The target was the putative Se/S carrier protein-like domain-containing protein from Eubacteriales.

Target sequence: MIYLSFYTTTHSMQGEAEAKKRGVNAALCPTPRRIGGSCSLSLRFDGPDAESAGRAFFDSMTVPCTLYRMEGEEPERLAHRDA

Starting nanobody binder, numbered sequentially along the chain: DVQLVESGGGLVQAGGSLRLSCAASGFTVSTSDLYWGRQAPGKGREWVSGISGSDGTTAYASSVKGRFTISRDNAKNTLYLQMNNLKPEDTALYYCVKEDPPEGDDGDYHGAVEYWGQGTQVTVSS

Backbone model:
């Protein structure tokens, strides 16, 4: 599963609004427990293109965020942007 | 000092409606990042709905979209959650949260600074 986490729930909300505008298959979800240091709300990218869509979305964001791949309960940080 | 006081909870039958209020002091509701969360007995906290202070963008958890509406009244400095078509799984302690951005950009980021209300109980009977 591919997740994009933000520092605030407001950033996550704005991310969902942008994903809807672009027609990207992403939805707000609770942040997985093993992903620390972020707010309680993240974007989950769904479907067969989830990783490529998540990467493209991350690259277009201008706010602090972190892209993760979750395999089971183990997070792998794919990319990170500082504040 | 920041204070949040929730009210409007209660016992309601499935299919019913409630409107929750979050009276705020120490900050301006219309320009703040705010959200409603809930916690069912024995469960973790769940984000329900939020509203952005910067542009008023609203968002909802998928479990409540189409049934719940977040709003605010700037004259009363109060945040609201209108809950329609309530279901037993909506039973929880509902609380409002003010969210401030984290300080610093040194790479040791911690999550947002959050201020919490005490919560108001919503119980939906079948």

All structures and binding effects described here came from computation rather than experiment.

## Round 1: Ser52Thr

Ser52, in the binder's CDR2 loop, only grazed Thr10, Met13 and Gln14 on a target helix. Mutating it to threonine gave higher predicted affinity, and the variant became the baseline. Thr52 rested against target Thr10. Threonine keeps the hydroxyl of serine and adds a methyl group, which probably helped fill a small gap beside the helix.

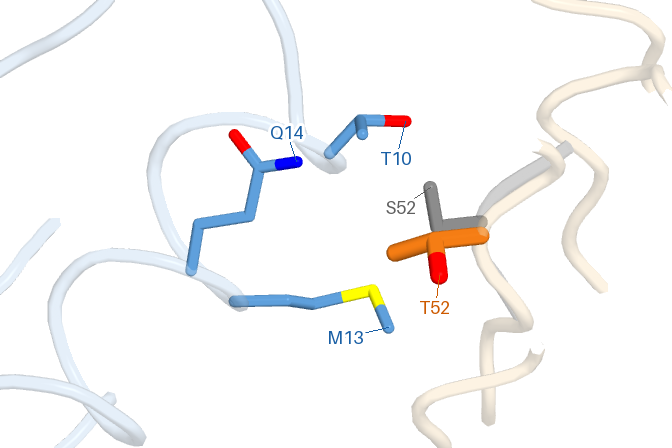
Ser52Thr, with the old side chain in gray, the new one in orange, and target Thr10, Met13 and Gln14 in blue. Throughout, dashed lines are the polar contacts of just the one model drawn; the text follows the consensus of the predictions, so the two can differ.

## Round 2: His110Arg

Arginine replaced His110, a CDR3 residue in faint contact with target Tyr7. Predicted affinity was about the same, so the baseline kept histidine. Arg110 found no lasting partner on the target, suggesting that neither side chain contributed much at this position.

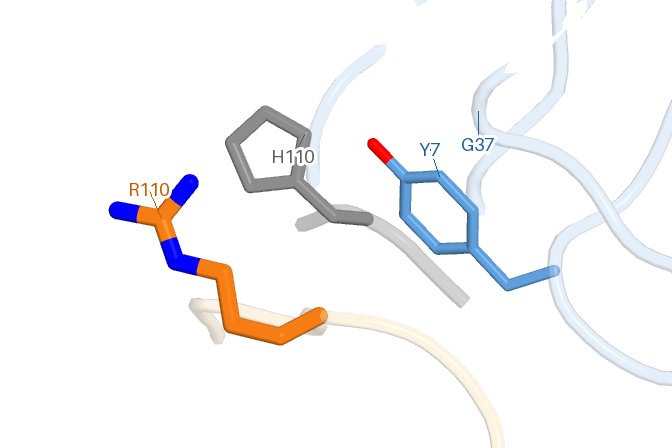
His110Arg, shown with target Tyr7 and Gly37.

## Round 3: Ala112Ser

This mutation added a hydroxyl to Ala112 in CDR3, which lay against target Thr8 and shared a backbone-to-backbone hydrogen bond with target Tyr7. The variant was predicted to bind worse and was dropped. Ser112 lacked the hydrogen bond and only brushed Thr8. A side chain can influence a backbone contact, and the new polar group may have shifted how this stretch of the loop sat.

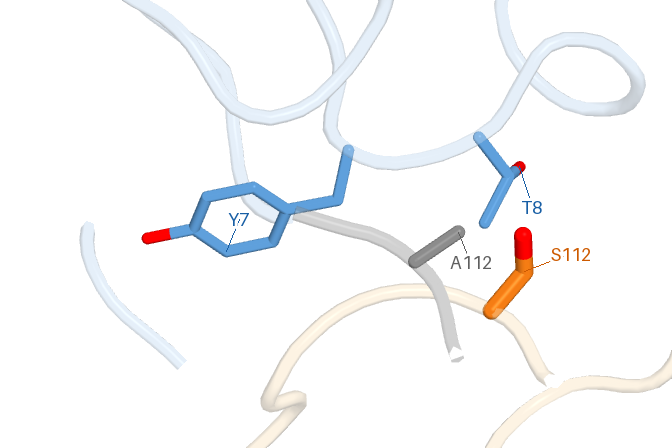
Ala112Ser, shown with target Tyr7 and Thr8.

## Round 4: Asp33Tyr

Asp33 in CDR1, which sat against target Thr10, was changed to tyrosine. Predicted affinity was far lower, and the baseline stood. The binder could no longer be placed on the target with confidence, so its new contacts could not be read. One plausible explanation is that an aromatic ring was too large for a space that had held a short polar side chain.

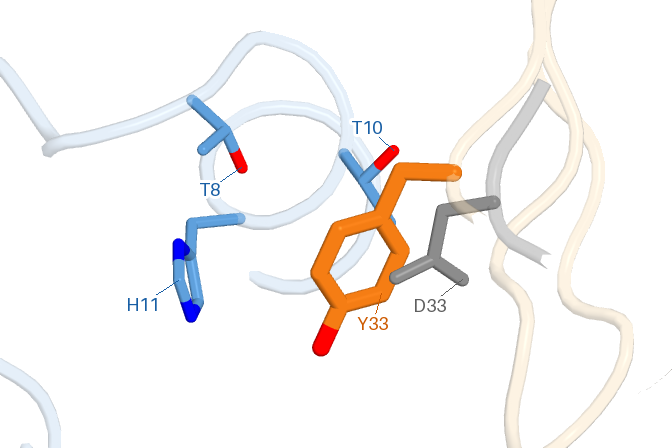
Asp33Tyr, shown with target Thr8, Thr10 and His11.

## Round 5: Thr57Ile

Thr57 in CDR2 made only glancing contact with target Met13. With isoleucine in its place, the design was predicted to bind better and became the baseline. Ile57 settled against target Gln14 and Ala17, while binder Thr52 gained contact with Met13. Isoleucine branches like threonine but is longer and nonpolar, which probably suited it to covering the methyl group of Ala17 and the carbon portion of Gln14.

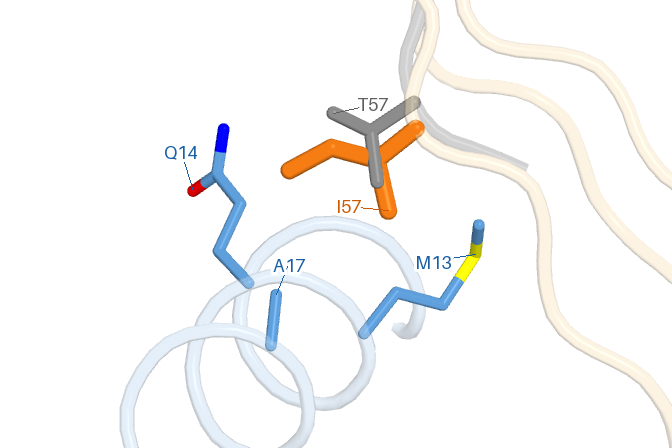
Thr57Ile, shown with target Met13, Gln14 and Ala17.

## Round 6: Ser54Thr

Ser54, a CDR2 residue just within reach of target Gln14, became threonine. Predicted binding was essentially unchanged, and serine stayed. Thr54 made no consistent contact with the target. The same substitution had helped at position 52, but here the extra methyl group apparently had no surface to rest on.

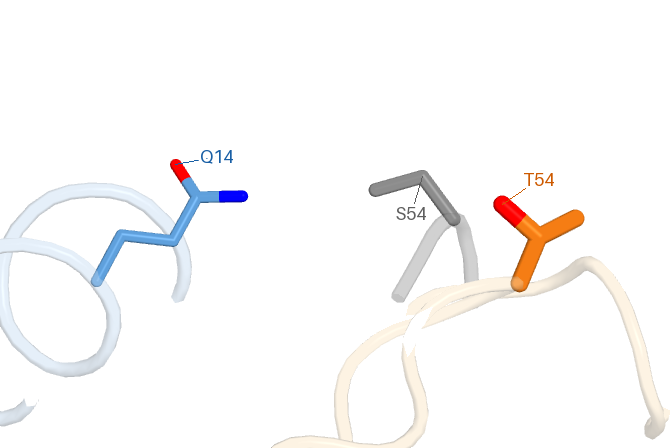
Ser54Thr, shown with target Gln14.

## Round 7: Gly50Leu and Asp106Gly

Leucine replaced Gly50 in CDR2, which lightly touched target Met13, and glycine replaced Asp106 in CDR3, which had no regular partner on the target. The pair was predicted to bind far worse, and neither mutation was kept. No reliable bound arrangement emerged. Leucine may have crowded the target helix where glycine had left room, although a more flexible CDR3 could also have contributed.

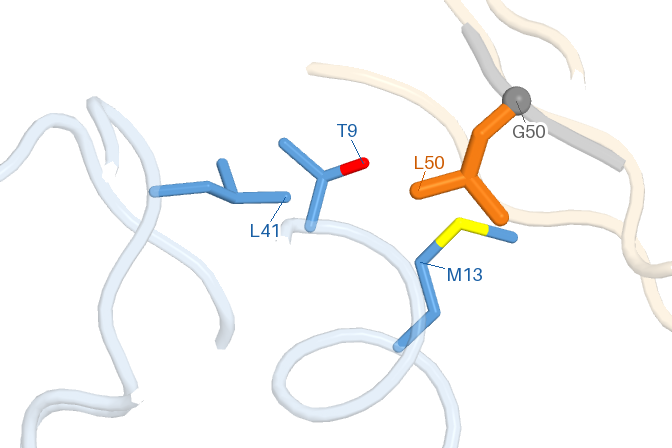
Gly50Leu, with the variant laid onto the earlier design's pose beside target Thr9, Met13 and Leu41.

## Round 8: Asp33Asn and Ile51Arg

In the baseline, Asp33 of CDR1 lay against target Thr10 and hydrogen-bonded to it, while Ile51 of CDR2 skimmed target Met13. Changing them to asparagine and arginine, respectively, gave higher predicted affinity, and both were carried forward.

Asn33 stayed against Thr10 without the hydrogen bond, and Arg51 still only skimmed Met13. The new interaction appeared elsewhere, as a hydrogen bond from binder Asp55 to target Gln14. A neutral amide may have been easier to bury than a charged aspartate, or Arg51 may have adjusted CDR2. Because the mutations came together, their effects could not be separated.

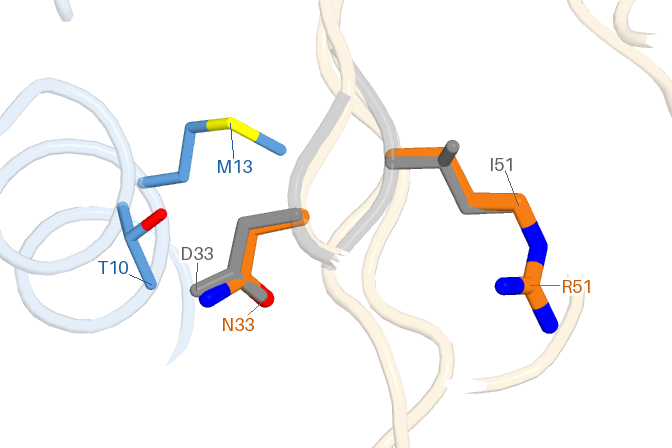
Asp33Asn and Ile51Arg, shown with target Thr10 and Met13.

## Round 9: Gly111Phe and Ala112Pro

Two CDR3 neighbors changed together. Gly111, which scarcely reached target Tyr7, became phenylalanine, and Ala112, which rested on target Thr8, became proline. This design was predicted to bind better and took over as the baseline.

Phe111 spread across Tyr7, Gly37 and Ser38 in the target's loops, and Pro112 kept the contact with Thr8. The aromatic ring probably covered surface that glycine could not, while proline may have stiffened the loop, though neither was tested alone. Proline has no backbone NH to donate, but the earlier hydrogen bond between position 112 and Tyr7 was already absent going into this round.

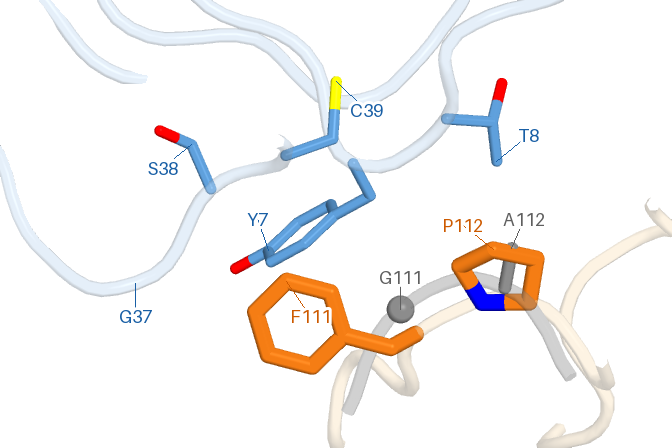
Gly111Phe and Ala112Pro, shown with target Tyr7, Thr8, Gly37, Ser38 and Cys39.

## Round 10: Ser54Asp and Asp55Leu

These mutations moved a negative charge one step along CDR2 and put leucine in its old place. Beforehand, Ser54 brushed target Gln14 and Asp55 hydrogen-bonded to it. Predicted affinity was lower, so both were discarded.

Asp54 only brushed Gln14, and Leu55 had no stable contact. Binder Ile57 also lost its contact with target Met13, as did binder Phe111 with target Tyr7. A leucine side chain cannot hydrogen-bond, and the relocated aspartate apparently did not make up for that loss.

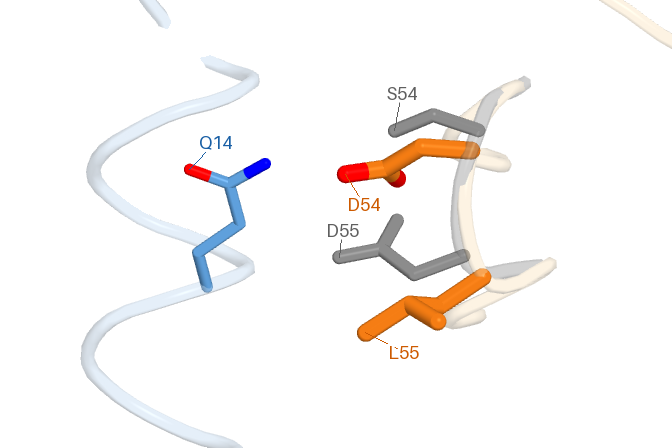
Ser54Asp and Asp55Leu, shown with target Gln14.

## Round 11: Tyr109Met and His110Leu

In CDR3, methionine replaced Tyr109, which leaned on target Tyr7 and Pro64, and leucine replaced His110, which grazed Tyr7. The variant was predicted to bind worse, leaving the baseline unchanged.

Leu110 did close onto Tyr7, but Met109 had no lasting target contact. Packing was also lost between binder Phe111 and Tyr7, and between binder framework residue Trp47 and target Leu28. The flat tyrosine ring probably fitted this surface better than a flexible methionine, and the contact gained next door seemed too little to compensate.

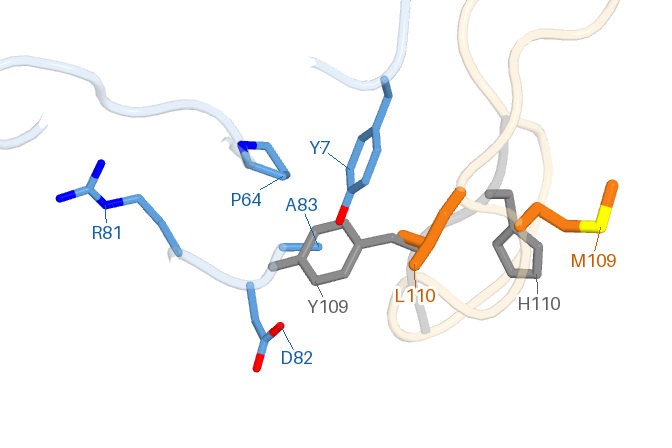
Tyr109Met and His110Leu, shown with target Tyr7, Pro64, Arg81, Asp82 and Ala83.

## Round 12: Gly50Pro

Binder Gly50, in light contact with target Met13, was mutated on its own to proline. Predicted affinity was far lower, and glycine was retained. The complex could not be modelled with confidence. Proline adds bulk and restricts the backbone, so it could have crowded the interface or distorted the base of CDR2.

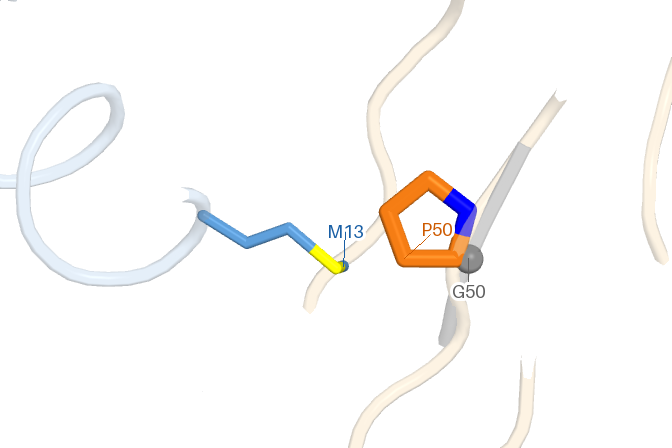
Gly50Pro, with the variant laid onto the earlier design's pose beside target Met13.

## Round 13: Asn33Gln

Asn33 in CDR1, sitting against target Thr10, was lengthened by one methylene group to glutamine. The design was predicted to bind far worse and was set aside. Gln33 still lay against Thr10, and binder Thr52 even gained contact with that residue, so the contacts did not explain the drop. Taken with the tyrosine variant, the result suggested that position 33 needed a short side chain.

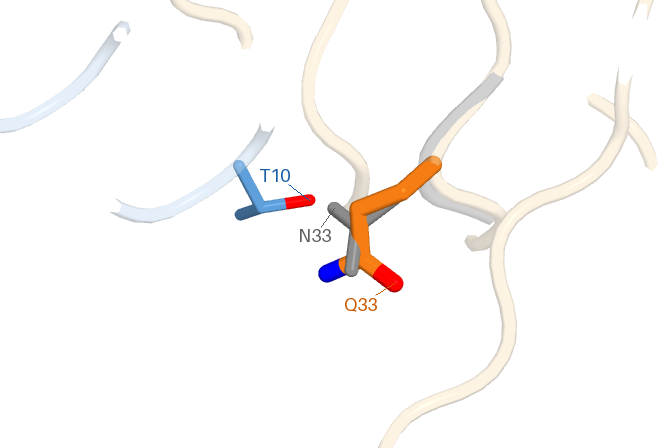
Asn33Gln, shown with target Thr10.

## Round 14: Ile57Leu and Glu99Asp

Ile57 in CDR2, which covered target Met13, Gln14 and Ala17, became leucine, and Glu99 in CDR3 became aspartate. Glu99 had nestled against target Thr8 and Thr9 and hydrogen-bonded to both the backbone and side chains of target Thr9 and Thr10. Together the mutations gave far lower predicted affinity, and neither was adopted.

There was no dependable pose to inspect. Backbone NH groups at the start of a helix are good partners for a carboxylate, as are threonine hydroxyls, and the shorter aspartate may have failed to reach them. The altered branching at position 57 could also have mattered.

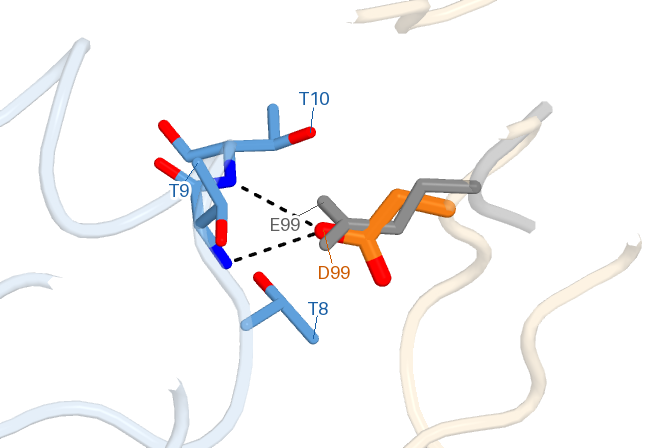
Glu99Asp, shown with target Thr8, Thr9 and Thr10.

## Round 15: Asp55Ser and Pro112Ile

Serine replaced binder Asp55, the hydrogen-bond partner of target Gln14, and isoleucine replaced binder Pro112, which lay on target Thr8. This combination was predicted to bind worse than the baseline and went no further.

Ser55 made no consistent contact. Ile112 still met Thr8, but neighboring Phe111 lost its packing against target Tyr7, Gly37 and Ser38. Serine may have been too short to reach Gln14, and isoleucine may have reshaped CDR3 enough to displace the ring.

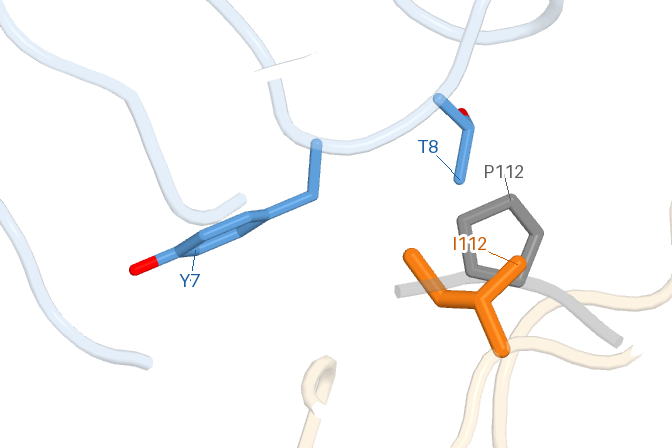
Pro112Ile, shown with target Tyr7 and Thr8.

## Round 16: Gly50Tyr

Tyrosine was placed at binder position 50, where glycine just touched target Met13. Predicted affinity was much lower, and the baseline held. The binder's placement on the target became uncertain. Leucine (alongside another mutation), proline and tyrosine had all given this outcome despite their different chemistry, which pointed to a lack of room.

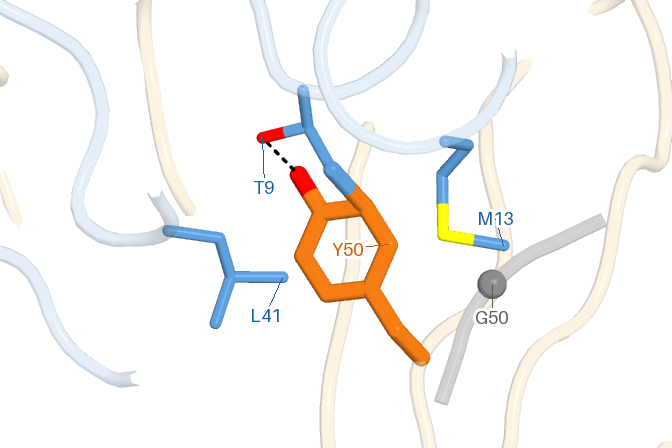
Gly50Tyr, shown with target Thr9, Met13 and Leu41.

## Round 17: Ala59Trp

Ala59 in CDR2, tucked against target Met13, was exchanged for tryptophan. The variant was predicted to bind far worse, so alanine stayed. No trustworthy complex was obtained. A methyl group probably filled the available space already, and the large indole ring may have held the two surfaces apart.

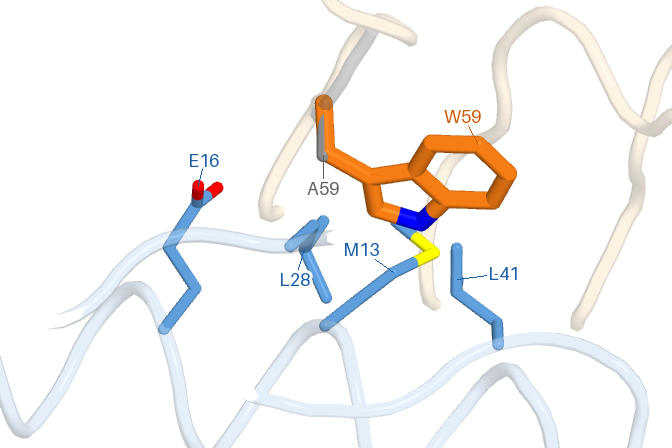
Ala59Trp, with the variant laid onto the earlier design's pose beside target Met13, Glu16, Leu28 and Leu41.

## Round 18: Asp55Tyr and Glu99Ser

Binder Asp55, hydrogen-bonded to target Gln14, became tyrosine. Binder Glu99, which touched target Thr8 and hydrogen-bonded to target Thr9 and Thr10, became serine. Predicted affinity was far lower, and both mutations were rejected.

The variant had no well-defined binding position. As in round 14, a shorter residue at position 99 probably could not sustain the hydrogen bonds at the start of the helix. Glu99 was never mutated alone, however, and losing Asp55 may have added to the cost.

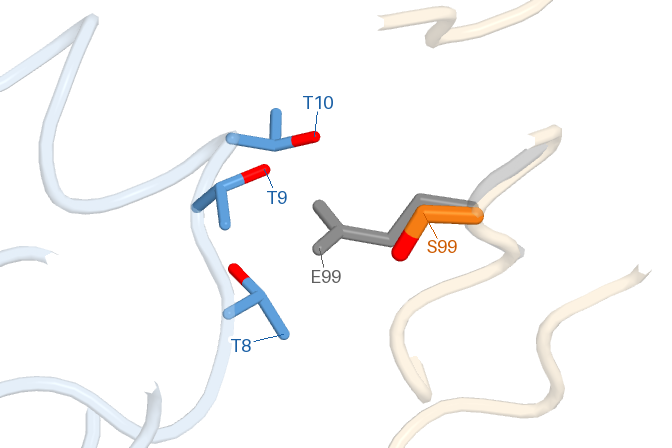
Glu99Ser, with the variant laid onto the earlier design's pose beside target Thr8, Thr9 and Thr10.

## The final design and what the predictions favored

The best design was the baseline set in round 9, carrying Asp33Asn, Ile51Arg, Ser52Thr, Thr57Ile, Gly111Phe and Ala112Pro. It was predicted to bind far better than the starting nanobody, and its interface was modelled with confidence.

Final sequence: DVQLVESGGGLVQAGGSLRLSCAASGFTVSTSNLYWGRQAPGKGREWVSGRTGSDGITAYASSVKGRFTISRDNAKNTLYLQMNNLKPEDTALYYCVKEDPPEGDDGDYHFPVEYWGQGTQVTVSS

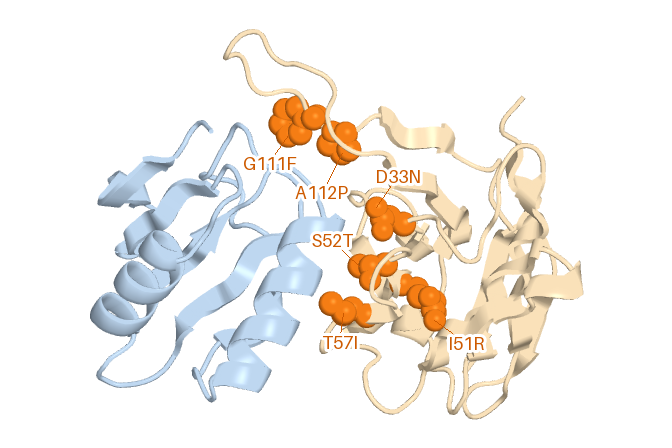
The final complex, with the target in pale blue, the binder in pale orange, and side chains that differ from the start as orange spheres.

Along the target helix, the predictions favored close nonpolar packing around Met13, supplied by binder Trp47, Thr52, Ile57 and Ala59. Trp47, which was never mutated, also reached target Thr9, Leu28 and Leu41. The only gains traceable to single mutations came from modestly larger, branched side chains at positions 52 and 57. Binder Lys65 remained near the like charge of target Lys20, a possible repulsion that went untested.

Among polar residues, the predictions favored glutamate at binder position 99 to bond with target Thr9 and Thr10, aspartate at 55 for target Gln14, and a short side chain such as asparagine at 33. Against the target's loops around Tyr7, they favored aromatic rings at binder positions 109 and 111, with proline at 112 resting on target Thr8. The evidence for 55, 99, 109, 111 and the proline came from paired mutations and was therefore less direct.

The changes to avoid, by these predictions, were replacing Gly50, putting a bulky residue at 59, and lengthening the side chain at 33. Designs that shortened Glu99, gave up Asp55 or Tyr109, or placed serine or isoleucine at 112 were also predicted to bind worse.